# A nanobody against the nitrate reductase molybdenum cofactor assembly chaperone

An aspartate sits on a helix among leucines and a phenylalanine, placing a negative charge beside an oily patch. It marks the site studied here on a bacterial nitrate reductase molybdenum cofactor assembly chaperone. The binder is a nanobody with three binding loops, CDR1 to CDR3.

Target sequence: MKDTYALIAELWCSPPETDTEREEIKHDAEKVVERLKSTDEEIVTLLSRFLRENAISEEDYIDLFELEPQCPLYLGSHTYDEPKTCANAAVSDRNGYMIELVGIYKHFGQKLDGKELPDYLPLMVDFLSLTAESKDDPVRDKLIREYFLPFLPPMRSRLEELKTPYLYLLDALEKVVNVELKTQPQP

Starting nanobody: QVQLQESGGGLVQPGGSLRLSCIASGRTSFIRTMGWFRQVPGKERTFVSGISWLGGLTYYVNSVKGRFTISRDRAKNTVYLQMNSLKPEDTAVYYCAADVIGEEPPYWGQGTQVTVSS

Predicted starting complex, target first:
Amino acid sequence: MKDTYALIAELWCSPPETDTEREEIKHDAEKVVERLKSTDEEIVTLLSRFLRENAISEEDYIDLFELEPQCPLYLGSHTYDEPKTCANAAVSDRNGYMIELVGIYKHFGQKLDGKELPDYLPLMVDFLSLTAESKDDPVRDKLIREYFLPFLPPMRSRLEELKTPYLYLLDALEKVVNVELKTQPQP
Amino acid sequence: QVQLQESGGGLVQPGGSLRLSCIASGRTSFIRTMGWFRQVPGKERTFVSGISWLGGLTYYVNSVKGRFTISRDRAKNTVYLQMNSLKPEDTAVYYCAADVIGEEPPYWGQGTQVTVSS
């Protein structure tokens, strides 16, 4: 579980500048995927398809996800309206969402270093990797069921419209999370 | 595939400060976390602090919370440990560790001595 989440988080990040570095990352990712074959065939199929089909350049990555992005990598951005004033920002539903996420991270002893917002998707997946051995904790279940999975459908719709291989990476992420939920002990 | 080199250890008086650095080299693309452990002679190596490489999420053992600060510079492949309000019980060899996606065991540095003494 932890390596699957960690790989997915890494694959959401900007590609390196050179073809050589991109091929090295792809090769290393394929090795990790190979070790996952004994866990879940659908996850392996989706990750392999992403690696085969994704050839995004750094420039196109920035256009897709970063500068005036076609698909923001912040889960709250797809669900909540952006505030228009500082007063609106203070009481916005997205601000409330981010406060809840910070509280959840703190419950697991994790603290943001201030360089990224708490609803940044790669950070959230990185958190799932770091805390994968705490799957029995009901706060982790709350994060997944209330603050993570319900926020993916608008992002999925946007990735579908853009016809990008990142749809397969999102599908793999959803499958990993759903596999975890089925294996959790119930009170 | 990953080499770690610590620096910044030394002798300091109680209440003093030190800043440890650890530079990673080699195949660093899939580093998941970096962190610090410490070892007193005759005892097991124990966790001090860690930081996730991508998200910057930090964790500290209770005995160092509020005194130690971990940070990272991804462009330099470097992790730092700012150690303030040092106590004699912080005396140890400090080891850098790196966890790599899909690999076990973690990679280790050679260690740097920190001595807190009057």

All structures and binding effects here are computed, not measured. Numbering runs sequentially along each chain and follows no antibody scheme. Each variant makes substitutions in the running best, initially the starting nanobody.

## 1. Leu54Phe/Glu104Pro

In CDR2, Leu54 rests against the target's Ala9, Cys13 and Pro122, while Glu104 in CDR3 grazes target Lys2. What this variant does to predicted binding is reduce it sharply, and it is dropped.

Phe54 touches target Glu10 and Cys13 but leaves Ala9 and Pro122, and Pro104 makes no lasting contact. The ring may fit poorly, or proline may distort CDR3.

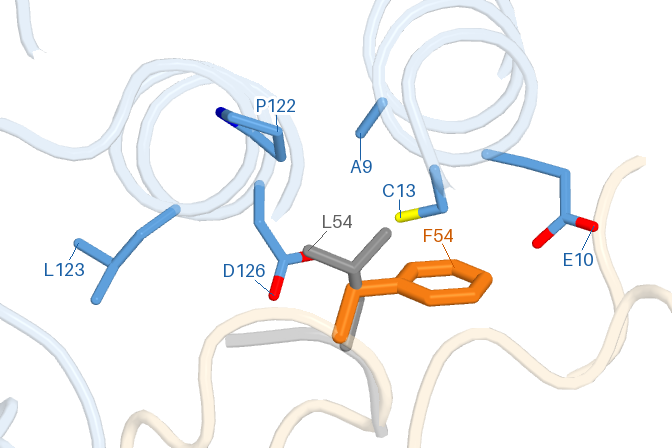
Leu54Phe near target Ala9, Cys13 and Pro122, with the old side chain gray, the new one orange and target residues blue. The close-ups each come from a single predicted structure, whose polar contacts are dashed; some don't hold up in repeat predictions, and the text doesn't count them.

## 2. Arg32Tyr/Gly102Ser

Arg32 in CDR1 touches target Ala6, hydrogen-bonds to Ser129 and lies near the similarly charged Lys2. The backbone of Gly102 in CDR3 bonds to target Asp3 and Arg35. Predicted affinity decreases greatly, so the running best stands.

Tyr32 contacts target Lys2 and Ala6 without bonding to Ser129, while Ser102 keeps glycine's partners and adds target Val32. Relieving charge repulsion apparently cannot offset the cost of this pair.

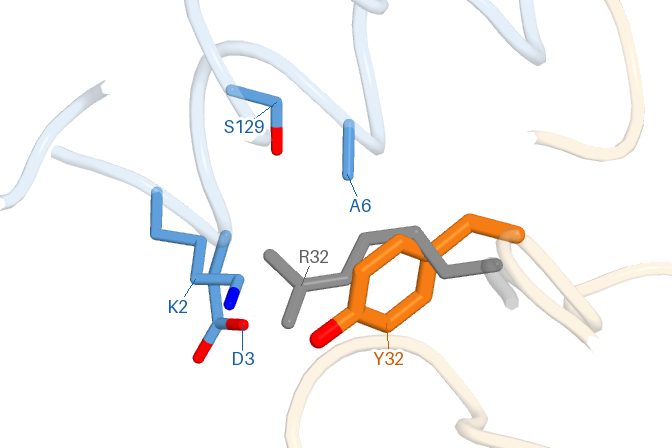
Arg32Tyr beside target Lys2, Ala6 and Ser129.

## 3. Arg32Leu/Gly55Val

Arg32, the partner of target Ser129, now changes together with CDR2's Gly55, whose backbone bonds to the target's helical aspartate, Asp126. Computed affinity turns out lower, and neither substitution is kept.

Leu32 meets target Lys2, Ala6 and Leu130, and Val55 meets target Leu123 and Asp126. Hydrogen bonds to the target's Ser129, Asp126 and Asp113 disappear, which may outweigh the added packing.

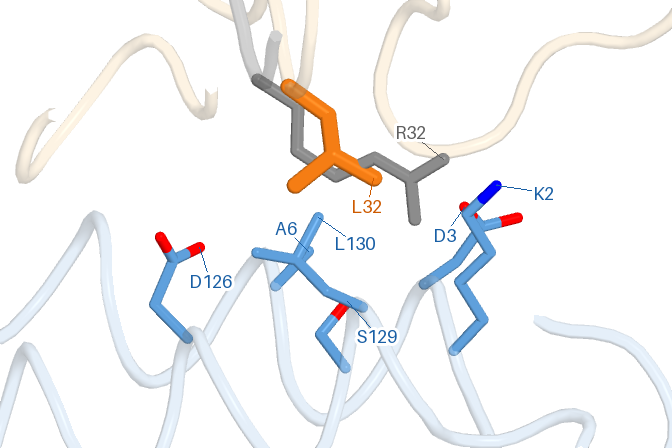
Arg32Leu among target Lys2, Ala6, Ser129 and Leu130.

## 4. Phe30Lys/Leu57Tyr

Phe30 in CDR1 lies across target Leu7, Glu10, Ile25, Asp28, Ala29 and Val32. Leu57 in CDR2 nestles among target Gln110, Leu112, Leu123, Phe127 and Leu130. The predicted consequence is greatly weakened binding, and the pair is discarded.

Lys30 retains only target Asp28, whereas Tyr57 keeps leucine's partners and adds others. Stripping the ring from a largely nonpolar patch at position 30 is the likelier cause.

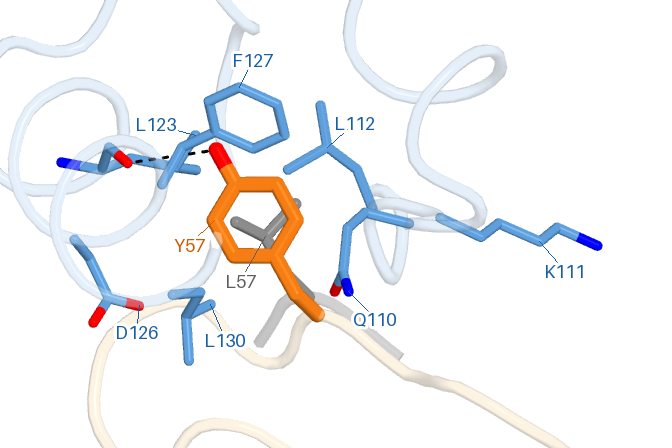
Leu57Tyr among target Leu112, Leu123, Phe127 and Leu130.

## 5. Gly55Thr/Gly56His

These CDR2 glycines bond through their backbones to target Asp126 and Asp113, respectively. The modeled pair appears to leave binding about the same and is not adopted.

Thr55 hydrogen-bonds to target Asp126 and His56 to target Asp113, but the binder's framework residue Arg72 loses its salt bridge to that same Asp113. Gains and losses may cancel.

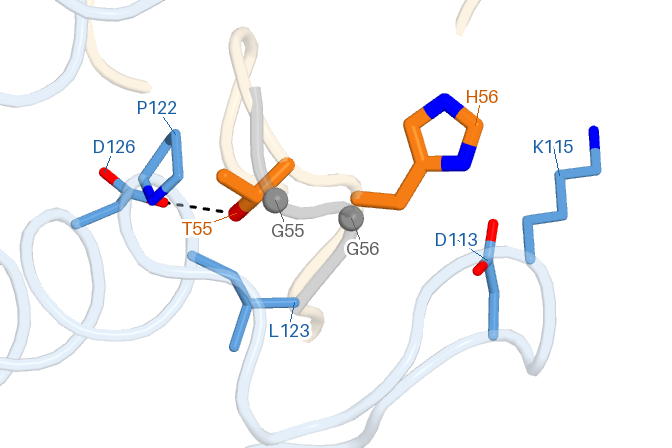
Gly55Thr/Gly56His near target Asp113, Lys115, Leu123 and Asp126.

## 6. Leu54Phe/Thr58Val

Leu54 contacts target Ala9, Cys13 and Pro122, and Thr58 in CDR2 bonds to the backbone of target Lys111 through both backbone and hydroxyl. The expected effect on binding is to reduce it, leaving the running best in place.

Val58 keeps the backbone bond but has no hydroxyl, and Phe54 touches only target Cys13. Both Phe54 variants give up the same leucine contacts, suggesting a poor fit, although neither isolates the ring.

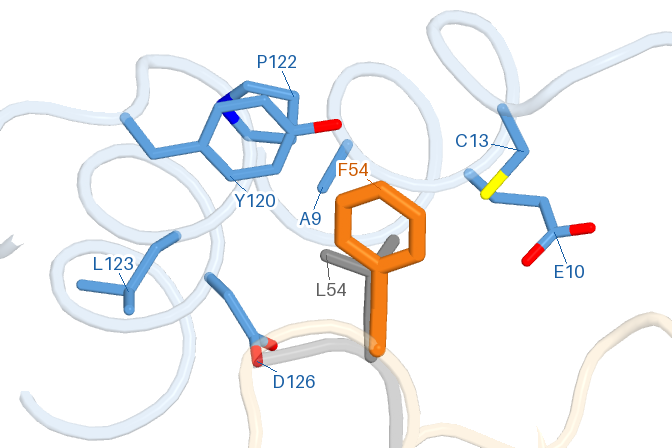
Leu54Phe beside target Ala9, Cys13 and Pro122.

## 7. Thr58Ser/Gly102Ala

Thr58 holds the backbone of target Lys111, and Gly102 bonds to target Asp3 and Arg35. Predicted affinity increases, making this the running best.

Ala102 keeps glycine's bonds and also presses against both partners, while Ser58 keeps only the backbone pairing. Binder Leu54 gains target Glu10 and Asp126. Alanine's methyl may fill a small gap, but either substitution could be responsible.

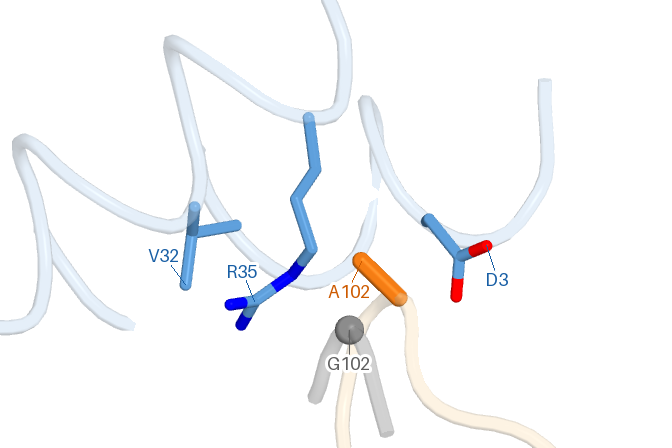
Gly102Ala near target Asp3, Val32 and Arg35.

## 8. Leu54Arg/Ile101Trp

Leu54 now touches target Ala9, Glu10, Cys13, Pro122 and Asp126, and Ile101 in CDR3 touches target Asp3, Ala6 and Leu7. Computed affinity turns out much lower, so both original residues stay.

Arg54 forms a salt bridge with target Glu10, and Trp101 extends to target Asp28 and Val32. Yet polar links to the target's Asp126, Arg35 and Lys2 are lost elsewhere. The bulky replacements may push their neighbors out of position.

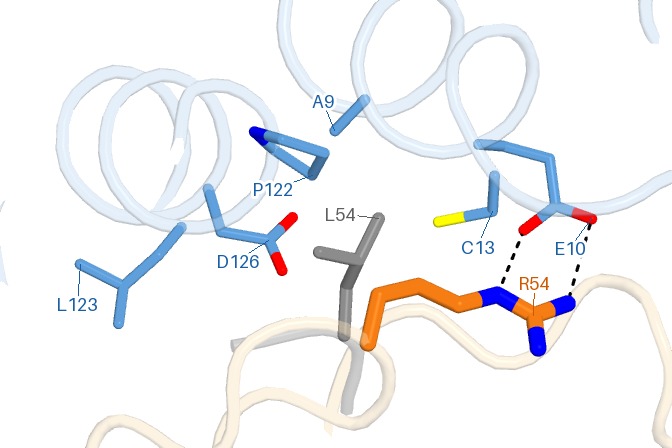
Leu54Arg beside target Glu10 and Cys13.

## 9. Ser52Arg/Ser58His

Ser52 in CDR2 hydrogen-bonds to target Asp126 and touches Leu130, while Ser58 pairs with the backbone of target Lys111. The predicted consequence is preserved binding, and the serines remain.

Arg52 forms a salt bridge with target Asp126, and His58 adds contact with target Lys111 and Asp113. Binder Arg32 loses its bond to target Ser129, perhaps offsetting these gains.

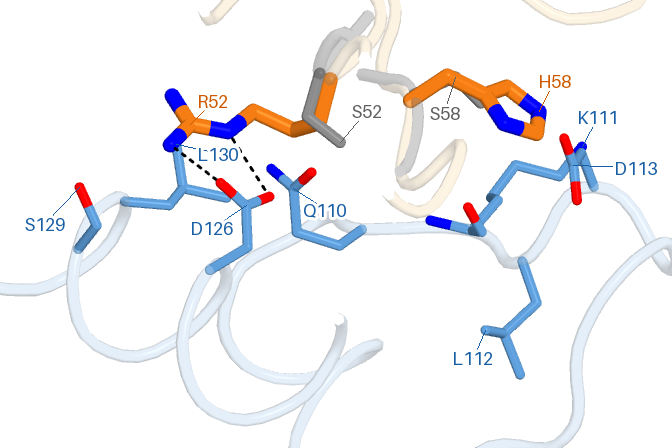
Ser52Arg/Ser58His near target Lys111, Asp113, Asp126 and Leu130.

## 10. Gly55Asn/Leu57Phe

Gly55 bonds to target Asp126, and Leu57 sits against target Gln110, Leu112, Phe127 and Leu130. As modeled, the pair appears to enhance binding, and it is carried forward.

Phe57 additionally reaches target Tyr105 and Leu123, and Asn55 leans on target Leu123 and Asp126. The ring plausibly fills this hydrophobic pocket more fully, though asparagine may share the credit.

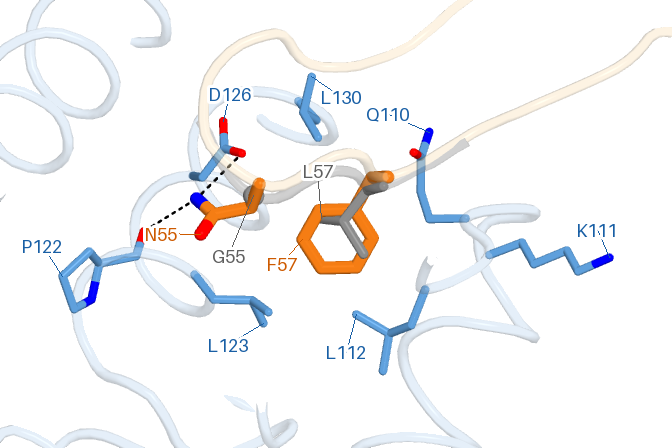
Gly55Asn/Leu57Phe among target Leu112, Leu123, Asp126 and Leu130.

## 11. Ser52Tyr/Phe57Met

Ser52 bonds to target Asp126, and Phe57 occupies the pocket just described. What this variant does to predicted binding is reduce it severely, so it is set aside.

Met57 touches only target Gln110, and Tyr52 only target Leu130. The vacated pocket and the missing hydrogen bond probably both matter, and the large tyrosine may itself displace the loop.

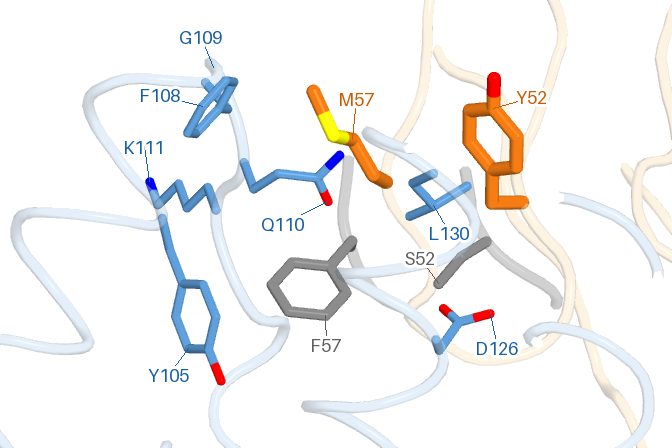
Ser52Tyr/Phe57Met near target Tyr105, Gln110, Asp126 and Leu130.

## 12. Asn55Met/Tyr59Phe

Asn55 contacts target Leu123 and Asp126, while Tyr59 in CDR2 only brushes target Gly109 and Gln110. Computed affinity increases, giving a new running best.

Met55 extends to target Tyr120 and Pro122, and Phe59 settles against target Gln110 and Leu130. Both replacements are less polar, which likely suits this oily surface.

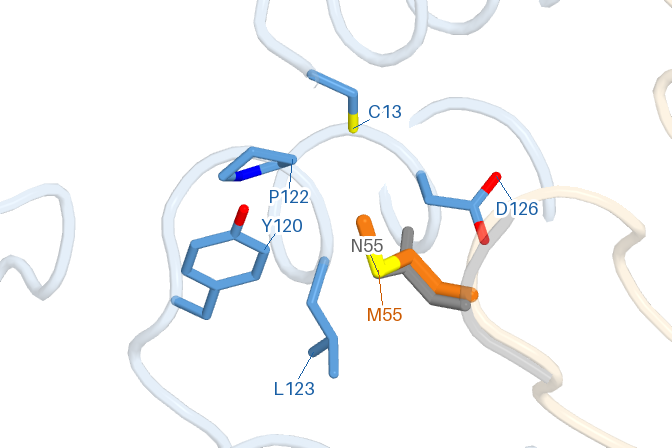
Asn55Met beside target Tyr120, Pro122, Leu123 and Asp126.

## 13. Phe59Tyr/Ala102Gly

Both positions revert to their starting residues. Phe59 touches target Gln110 and Leu130, and Ala102 touches target Asp3, Arg35 and Leu36. Predicted affinity turns out essentially unchanged, and the running best holds.

Tyr59 contacts only target Gly109, and Gly102 keeps just its bond to target Asp3. The thinner contacts do not explain the tie. It hints, without proof, that Ser58 and Met55 mattered more in the earlier gains.

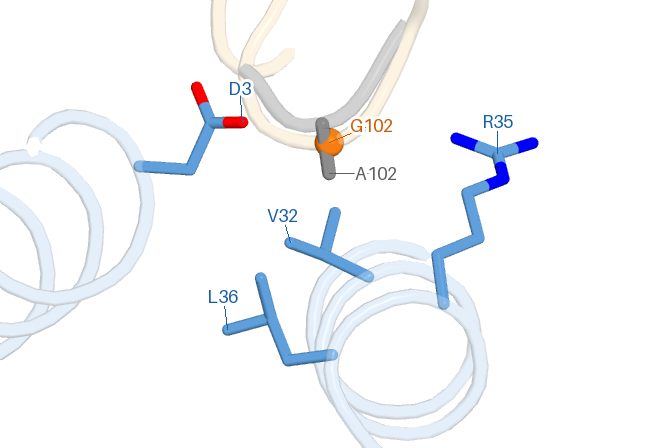
Ala102Gly near target Asp3, Arg35 and Leu36.

## 14. Phe30Trp/Glu103Ala

Phe30 covers the patch around target Leu7 and Val32, and Glu103 in CDR3 forms a salt bridge with target Arg35. The expected consequence is preserved binding, and the pair is not taken up.

Trp30 keeps the patch and adds target Ile25, while Ala103 falls out of contact. Both changes may be harmless, or the larger ring may repay the lost bridge.

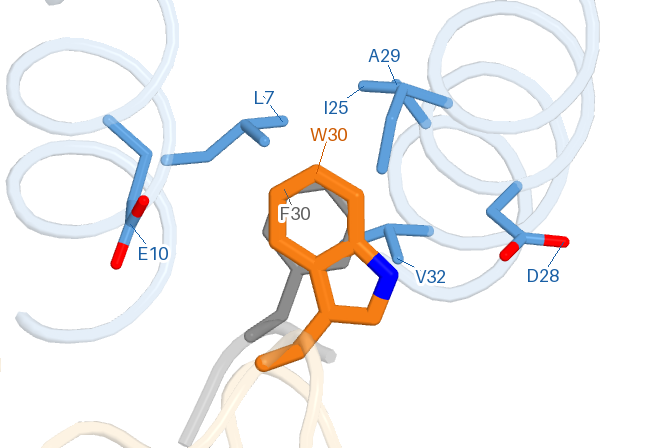
Phe30Trp against target Leu7, Ile25, Ala29 and Val32.

## 15. Ser52Asn/Met55Asp

Ser52 contacts target Asp126 and Leu130, and Met55 spans target Tyr120, Pro122, Leu123 and Asp126. The modeled pair appears to impair binding greatly and is discarded.

Asn52 keeps the hydrogen bond but leaves target Leu130. Asp55 loses most of methionine's packing and puts a negative charge beside target Asp126, so repulsion probably adds to the damage.

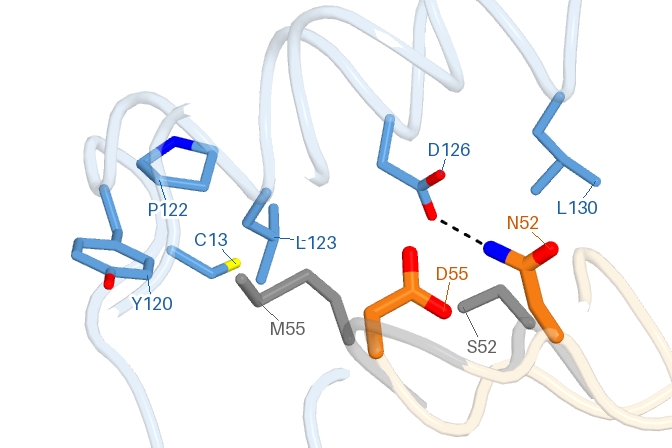
Ser52Asn/Met55Asp near target Tyr120, Leu123, Asp126 and Leu130.

## 16. Arg32Tyr/Ser52Asn

Arg32 bonds to the side chain and backbone of target Ser129, and Ser52 contacts target Asp126 and Leu130. The predicted effect on binding is to reduce it, so neither substitution stays.

Tyr32 preserves the bonds to target Ser129 this time, so their loss cannot explain every setback involving position 32. As in variant 15, Asn52 leaves target Leu130, and the binder loses its Tyr105 contact and Lys111 backbone bond on the target. Asparagine may be shifting CDR2.

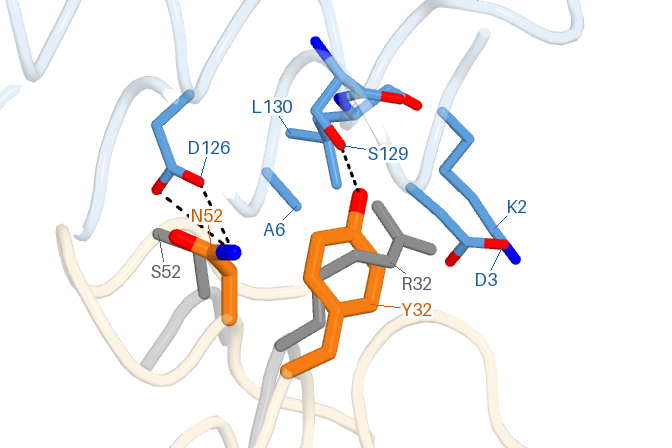
Arg32Tyr/Ser52Asn near target Ala6, Asp126, Ser129 and Leu130.

## 17. Met55Gly/Ser58Ala

Met55 covers target Tyr120, Pro122, Leu123 and Asp126, and Ser58 pairs with target Lys111. Computed affinity decreases, and the running best is retained.

Gly55 offers only a backbone bond to target Asp126, and the backbone of Ala58 switches to target Gln110. Lost methionine packing is a likely cause, possibly alongside the altered pairing.

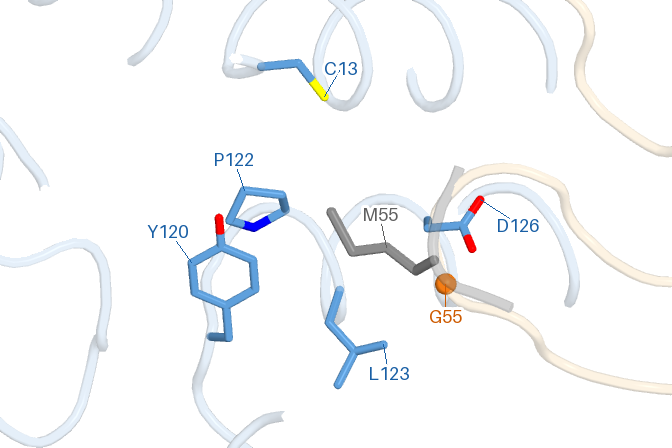
Met55Gly beside target Tyr120, Pro122, Leu123 and Asp126.

## The resulting design and what the target wants

The overall best is variant 12, which carries Gly55Met/Leu57Phe/Thr58Ser/Tyr59Phe/Gly102Ala relative to the start. It is predicted to bind far better than the starting nanobody, and its interface is modeled with confidence.

Final sequence: QVQLQESGGGLVQPGGSLRLSCIASGRTSFIRTMGWFRQVPGKERTFVSGISWLMGFSFYVNSVKGRFTISRDRAKNTVYLQMNSLKPEDTAVYYCAADVIAEEPPYWGQGTQVTVSS

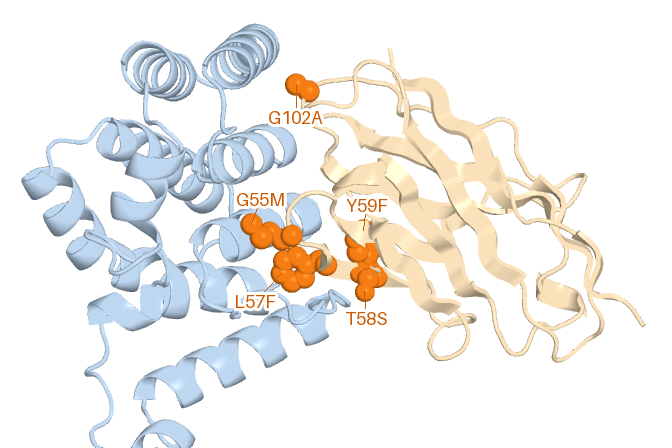
The final complex, with the target pale blue, the binder pale orange and side chains that differ from the start as orange spheres.

Because substitutions come in pairs, preferences at single positions are inferences. The predictions favor hydrophobic anchors on the binder: an aromatic ring at 30 over target Leu7 and Val32, leucine at 54 beside target Ala9 and Cys13, methionine at 55 reaching target Tyr120, and phenylalanine at 57 among target Leu112, Leu123, Phe127 and Leu130.

Around these, they favor serine at binder position 52, or possibly arginine, to engage target Asp126 and Leu130, and a backbone at 58 paired with target Lys111. They also favor keeping the binder's Arg32 and Ile101, with alanine or glycine at 102 and either phenylalanine or tyrosine at 59.

The predictions disfavor variants with lysine at 30, aspartate at 55, phenylalanine or arginine at 54, or tyrosine or asparagine at 52. A new salt bridge or a larger side chain is not expected to help if it costs the fit of neighboring residues.